Researcher: The target is a type II toxin-antitoxin system RelE/ParE family toxin from Alphaproteobacteria: MQPPVNVLQACFYMSKSGRQPVREWLLEMTREDRPTIGEDIKTLEYCWPVGMPRCRAIKGVRHMYEVRSNISDGRTARVLFLLNGGQMVLLHGFLK

The starting antibody Fv, numbered sequentially along each chain, is: VH: EVQLVESGGGLVQPGGSLRLSCAASGFSLDYYNMHWVRQAPGKGLEWVASISVVLDIYSYADSVKGRFTISADTSKNTAYLQMNSLRAEDTAVYYCARDKGQGLFRNSLAYWGQGTLVTVSS VL: DIQMTQSPSSLSASVGDRVTITCRASQSINNNLAWYQQKPGKAPKLLIYSASSLQSGVPSRFSGSRSGTDFTLTISSLQPEDFATYYCQQNFSLPLTFGQGTKVEIK

Modeller: All structures and binding outcomes here are computed predictions, not assay measurements.

Researcher: What does heavy V53I + heavy Q102Y do?

Modeller: This variant is expected to bind about as well as the start, so neither mutation is kept. Both positions retain their backbone hydrogen bonds, heavy 53 to target Arg34 and heavy 102 to target Phe12. The tyrosine gives up glutamine's additional bond to the Phe12 backbone and rests against target Cys11, possibly an even trade.

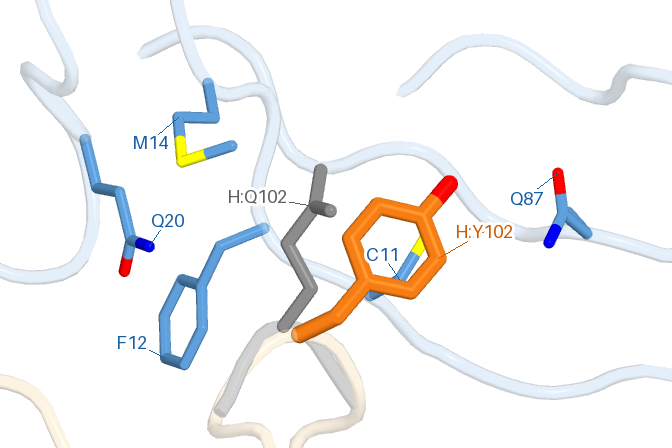
Heavy Q102Y near target Cys11 and Phe12, with the old side chain gray, the new one orange and target residues blue. Only one of the repeated predictions is pictured each time, with dashes for its possible hydrogen bonds; some don't hold up in repeat predictions, and the text doesn't count them.

Researcher: And light F92L?

Modeller: Predicted binding is essentially unchanged, and the start remains the current lead. Leucine lies against target Val5 and Asn6 as phenylalanine does, so an aromatic ring seems unnecessary there.

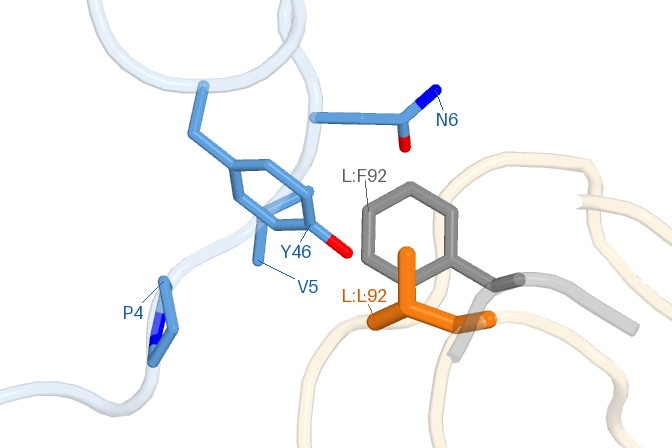
Light F92L beside target Val5, Asn6 and Tyr46.

Researcher: What about heavy F105Y + light F92V?

Modeller: That is expected to be a weaker binder and is dropped. Heavy Tyr105 keeps target Lys42 but loses the packing against Glu45, while light Val92 only grazes target Asn6 and Tyr46. Heavy Leu104 also loses its backbone bond to target Ala10. The added hydroxyl, the shorter valine or both could be responsible.

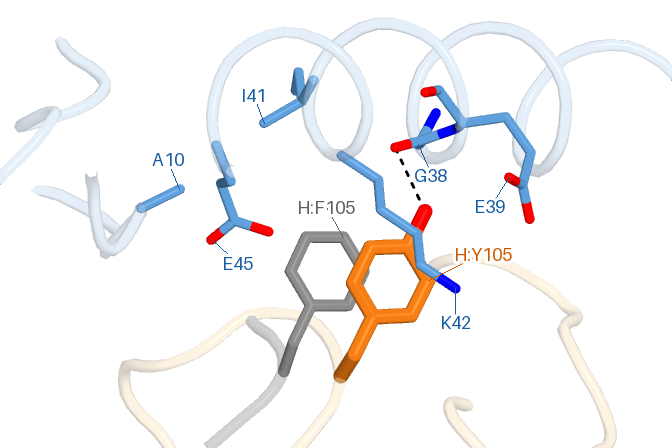
Heavy F105Y among target Ile41, Lys42 and Glu45.

Researcher: How does heavy L104R fare?

Modeller: A far weaker binder is expected, so leucine stays. In heavy CDR3, it pairs its backbone with target Ala10 and nestles among Ala10, Cys11, Phe12, Ile41 and Leu90. The variant cannot be placed reliably, leaving its contacts unknown, but a long, charged arginine probably suits this hydrophobic patch poorly.

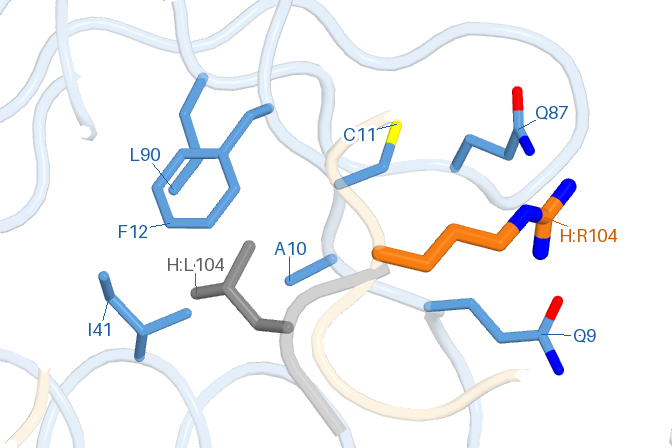
Heavy L104R, laid onto the earlier design's pose, with target Ala10, Phe12, Ile41 and Leu90.

Researcher: What happens with heavy G101A?

Modeller: It is expected to be a much weaker binder and is discarded. The glycine backbone hydrogen-bonds to target Arg23, whereas alanine makes no lasting contact. Bonds from heavy Tyr31 to target Glu24 and from light Asn32 to target Gln9 disappear, although others form with target Arg31 and Gln20. Such scattered changes suggest that even a methyl group alters how the loop sits.

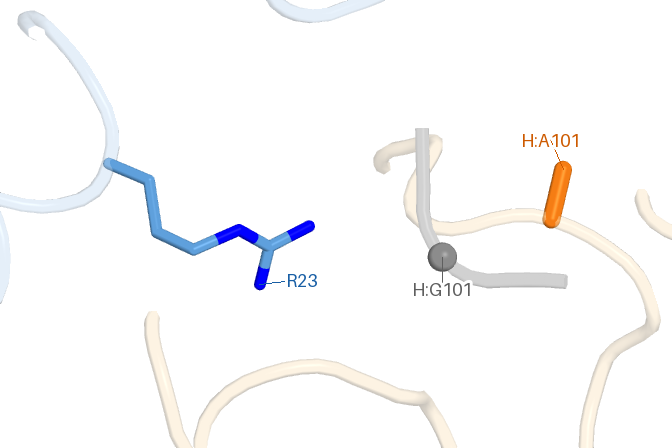
Heavy G101A with target Arg23.

Researcher: And heavy V54D?

Modeller: The prediction is a far weaker binder, so valine is retained. From heavy CDR2, it fits against target Phe12, Arg23, Leu26 and Leu27. No dependable pose emerges for the aspartate variant. Burying a carboxylate among mostly nonpolar groups likely costs more than the nearby arginine could repay.

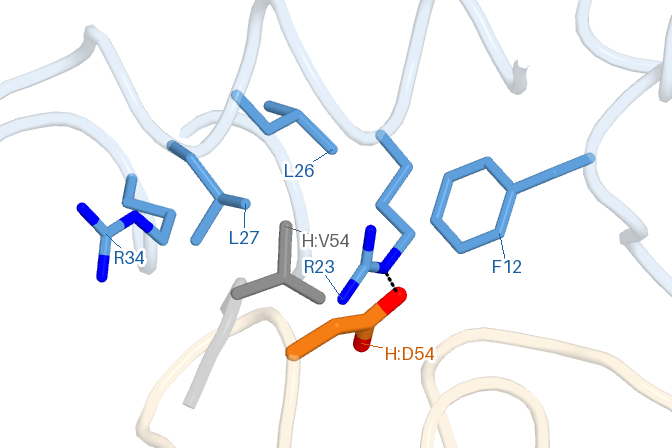
Heavy V54D with target Phe12, Arg23, Leu26 and Leu27.

Researcher: What does heavy G101L give?

Modeller: This too is expected to be a much weaker binder, and glycine stays. Like alanine, leucine loses the bond to target Arg23 and finds no steady partner. Heavy Leu104 also loses its backbone bond to target Ala10 and its packing against Cys11. Both substitutions fit the idea that the loop needs glycine's small size or backbone freedom.

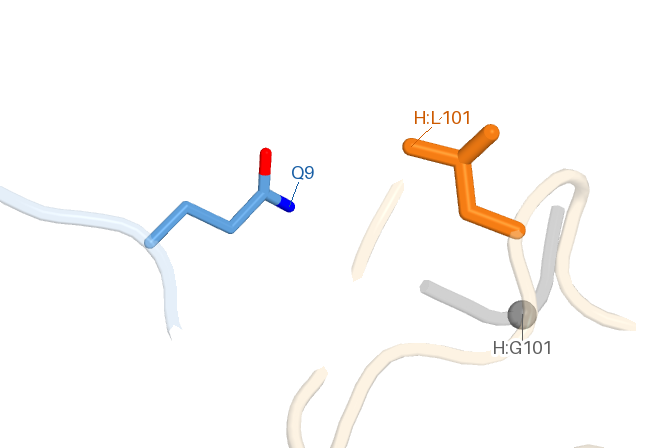
Heavy G101L with target Gln9, the old binder laid onto the new pose.

Researcher: How about heavy G103N?

Modeller: It is expected to be a stronger binder and becomes the current lead. Glycine only brushes target Ala10 and Cys11, and asparagine adds an equally faint touch on Gln9. Heavy Phe105 gains packing against target Ile41, so the loop may settle better, but the contacts do not fully explain the gain.

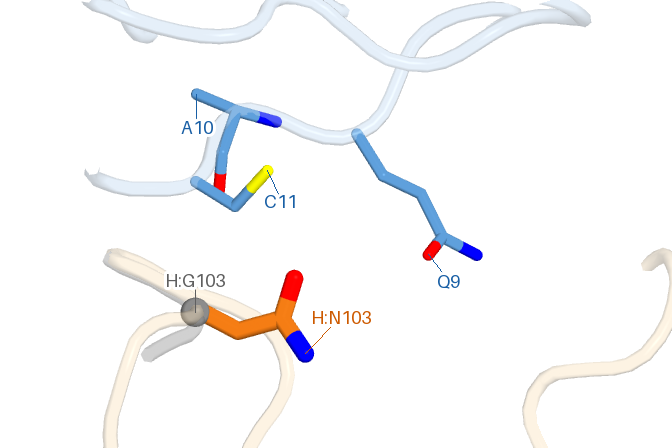
Heavy G103N beside target Gln9, Ala10 and Cys11.

Researcher: On that background, what does heavy D56V + light N30Y do?

Modeller: The pair is expected to make a stronger binder, and both mutations join heavy G103N in the current lead. Heavy Val56 gives up aspartate's salt bridge to target Arg31, still packs against Arg31 and Arg34, and adds Pro35. Light Tyr30 exchanges a hydrogen bond to the backbone of target Asn6 for one to that of Pro4, and lies against Val5 and Val7. Heavy Val53 loses its backbone bond to target Arg34. The added nonpolar contact plausibly outweighs the polar losses, though neither mutation can be credited alone.

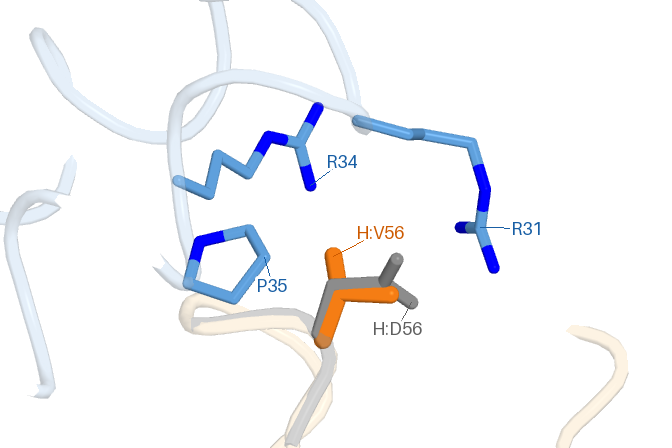
Heavy D56V with target Arg31, Arg34 and Pro35.

Researcher: What about heavy D30L + heavy Y31D?

Modeller: Expected binding is level with the current lead, which stands. Both positions keep their backbone bonds to target Arg23, and heavy Leu30 meets target Leu27 as aspartate does. Heavy Asp31 loses tyrosine's packing against target Gln20 and Arg23 and its hydrogen bond to Glu24, with no evident net cost.

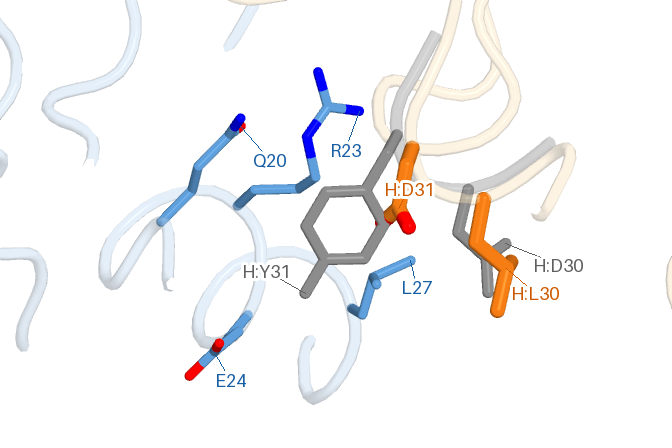
Heavy D30L + heavy Y31D near target Gln20, Arg23, Glu24 and Leu27.

Researcher: And heavy Y31D + light S93T?

Modeller: A comparable binder is predicted, so neither is adopted. Heavy Asp31 keeps the backbone bond and packing with target Arg23 but lets go of Gln20 and Glu24. Light 93 merely skims target Tyr46 as either serine or threonine, which may be why the extra methyl has little to offer.

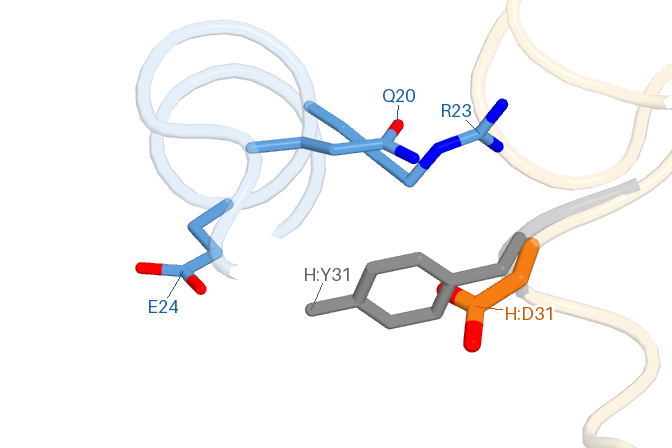
Heavy Y31D beside target Gln20, Arg23 and Glu24.

Researcher: How does heavy D30L + light S93T compare?

Modeller: It is expected to be neither stronger nor weaker, and the current lead holds. Heavy Leu30 preserves the contacts with target Arg23 and Leu27, and light Thr93 remains at the fringe of target Tyr46.

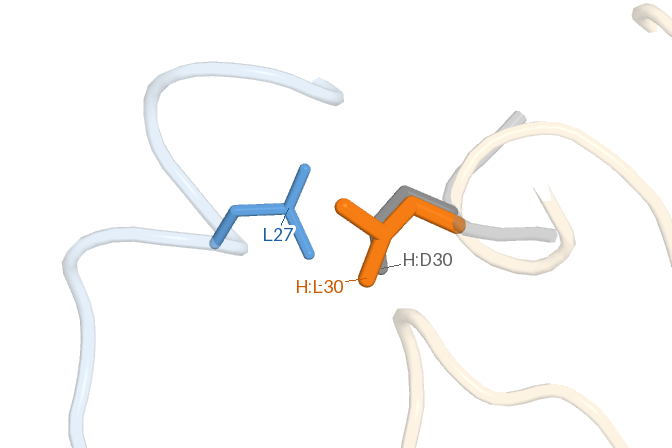
Heavy D30L next to target Leu27.

Researcher: What comes of heavy V54Y?

Modeller: This variant is expected to be a weaker binder and is set aside. Tyrosine still reaches target Phe12, Arg23 and Leu27, but Leu26 now meets heavy Leu55 instead. Heavy Val53 regains its bond to target Arg34, while heavy Asp30 and Tyr31 lose bonds to target Arg23 and Glu24, respectively. Together with the aspartate result, this suggests a site that prefers a compact, nonpolar side chain.

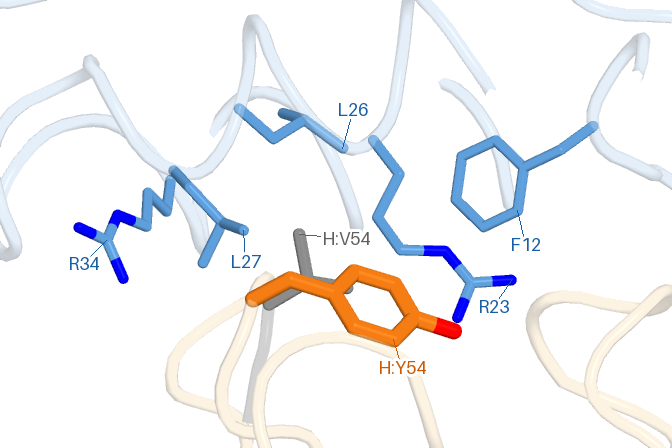
Heavy V54Y among target Phe12, Arg23, Leu26 and Leu27.

Researcher: What does heavy Y31D do alone?

Modeller: Predicted binding stays about the same, and tyrosine remains. Aspartate holds on to target Arg23 through packing and the backbone bond, so the lost contacts with target Gln20 and Glu24 appear dispensable.

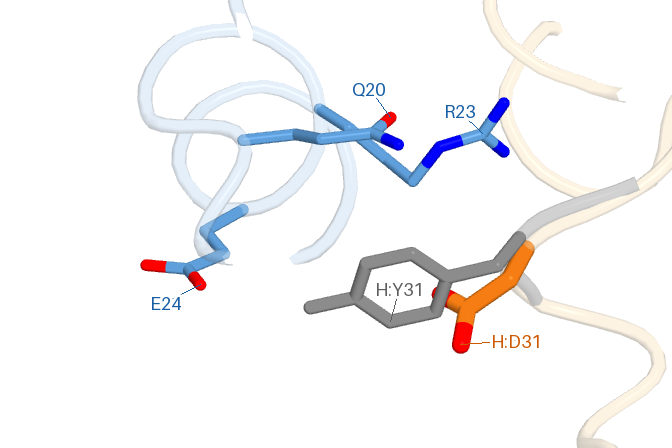
Heavy Y31D with target Gln20, Arg23 and Glu24.

Researcher: And heavy Y31D + light N91Y?

Modeller: A binder of similar strength is expected, so the pair is not carried forward. Heavy Asp31 keeps only its backbone bond to target Arg23. Light 91, previously without a stable contact, now bonds through its backbone to target Gln9. Heavy Gly101 and Arg106 also gain backbone bonds, but heavy Gln102 loses its packing against target Met14, as does heavy Phe105 against target Ile41. These changes may cancel.

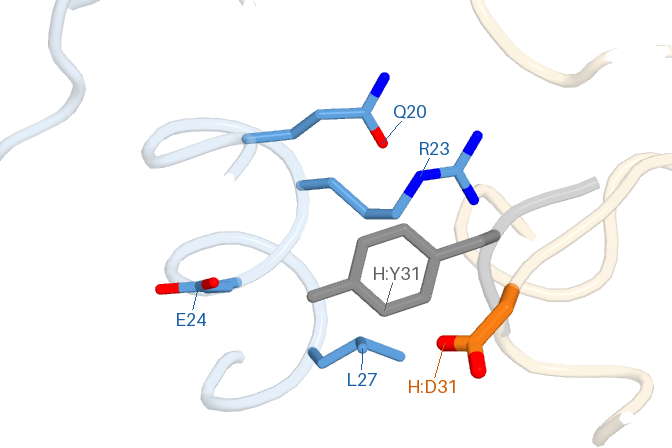
Heavy Y31D near target Gln20, Arg23, Glu24 and Leu27.

Researcher: What about heavy D30L by itself?

Modeller: No appreciable change in binding is predicted, and aspartate stays. Either residue rests against target Leu27 and bonds to Arg23 through the backbone, so the negative charge seems unimportant.

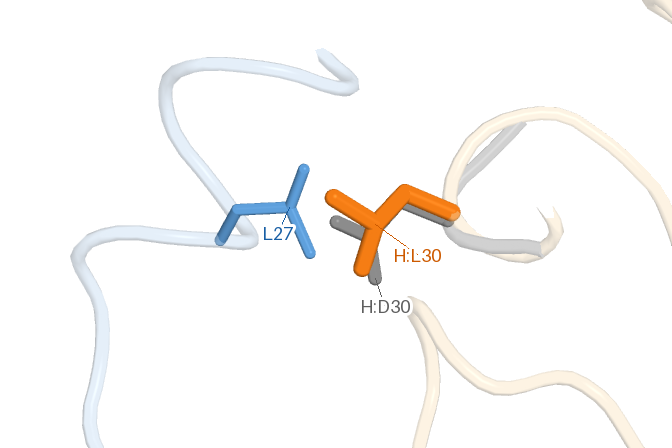
Heavy D30L with target Leu27.

Researcher: Which design is best overall?

Modeller: The one carrying heavy G103N + heavy D56V + light N30Y, which has a confidently modelled interface and is expected to be a far stronger binder than the start: VH: EVQLVESGGGLVQPGGSLRLSCAASGFSLDYYNMHWVRQAPGKGLEWVASISVVLVIYSYADSVKGRFTISADTSKNTAYLQMNSLRAEDTAVYYCARDKGQNLFRNSLAYWGQGTLVTVSS VL: DIQMTQSPSSLSASVGDRVTITCRASQSIYNNLAWYQQKPGKAPKLLIYSASSLQSGVPSRFSGSRSGTDFTLTISSLQPEDFATYYCQQNFSLPLTFGQGTKVEIK

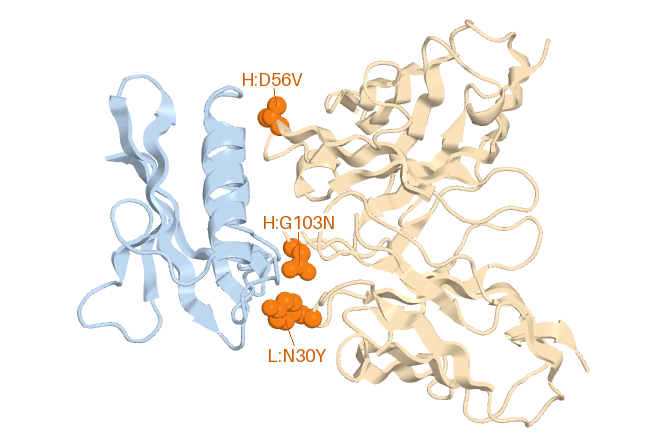
The whole final complex, with the target pale blue, the binder pale orange and side chains that differ from the start as orange spheres.

Researcher: What does this target want from a binder?

Modeller: The predictions favor well-fitted hydrophobic side chains around target Phe12: leucine at heavy 104, reaching target Ile41 and Leu90, and compact valine at heavy 54, against target Leu26 and Leu27. In heavy CDR3, they favor glycine at 101 and asparagine at 103, with the backbones of 102 and 104 bonded to the target strand at Phe12 and Ala10. Heavy Phe105 lies along the target helix bearing Ile41 and Lys42, and heavy Arg106 forms a salt bridge with target Glu45, though no variant tests that arginine.

Heavy Val56 and light Tyr30 are favored as a pair, adding nonpolar contact with target Pro35, Val5 and Val7. Heavy 30 and 31 tolerate the substitutions tried, probably because they bond through their backbones, and light 92 accepts leucine in the starting design. The predictions argue against arginine at heavy 104, a charged or bulky residue at heavy 54, adding a side chain at heavy 101, and the combination heavy F105Y + light F92V.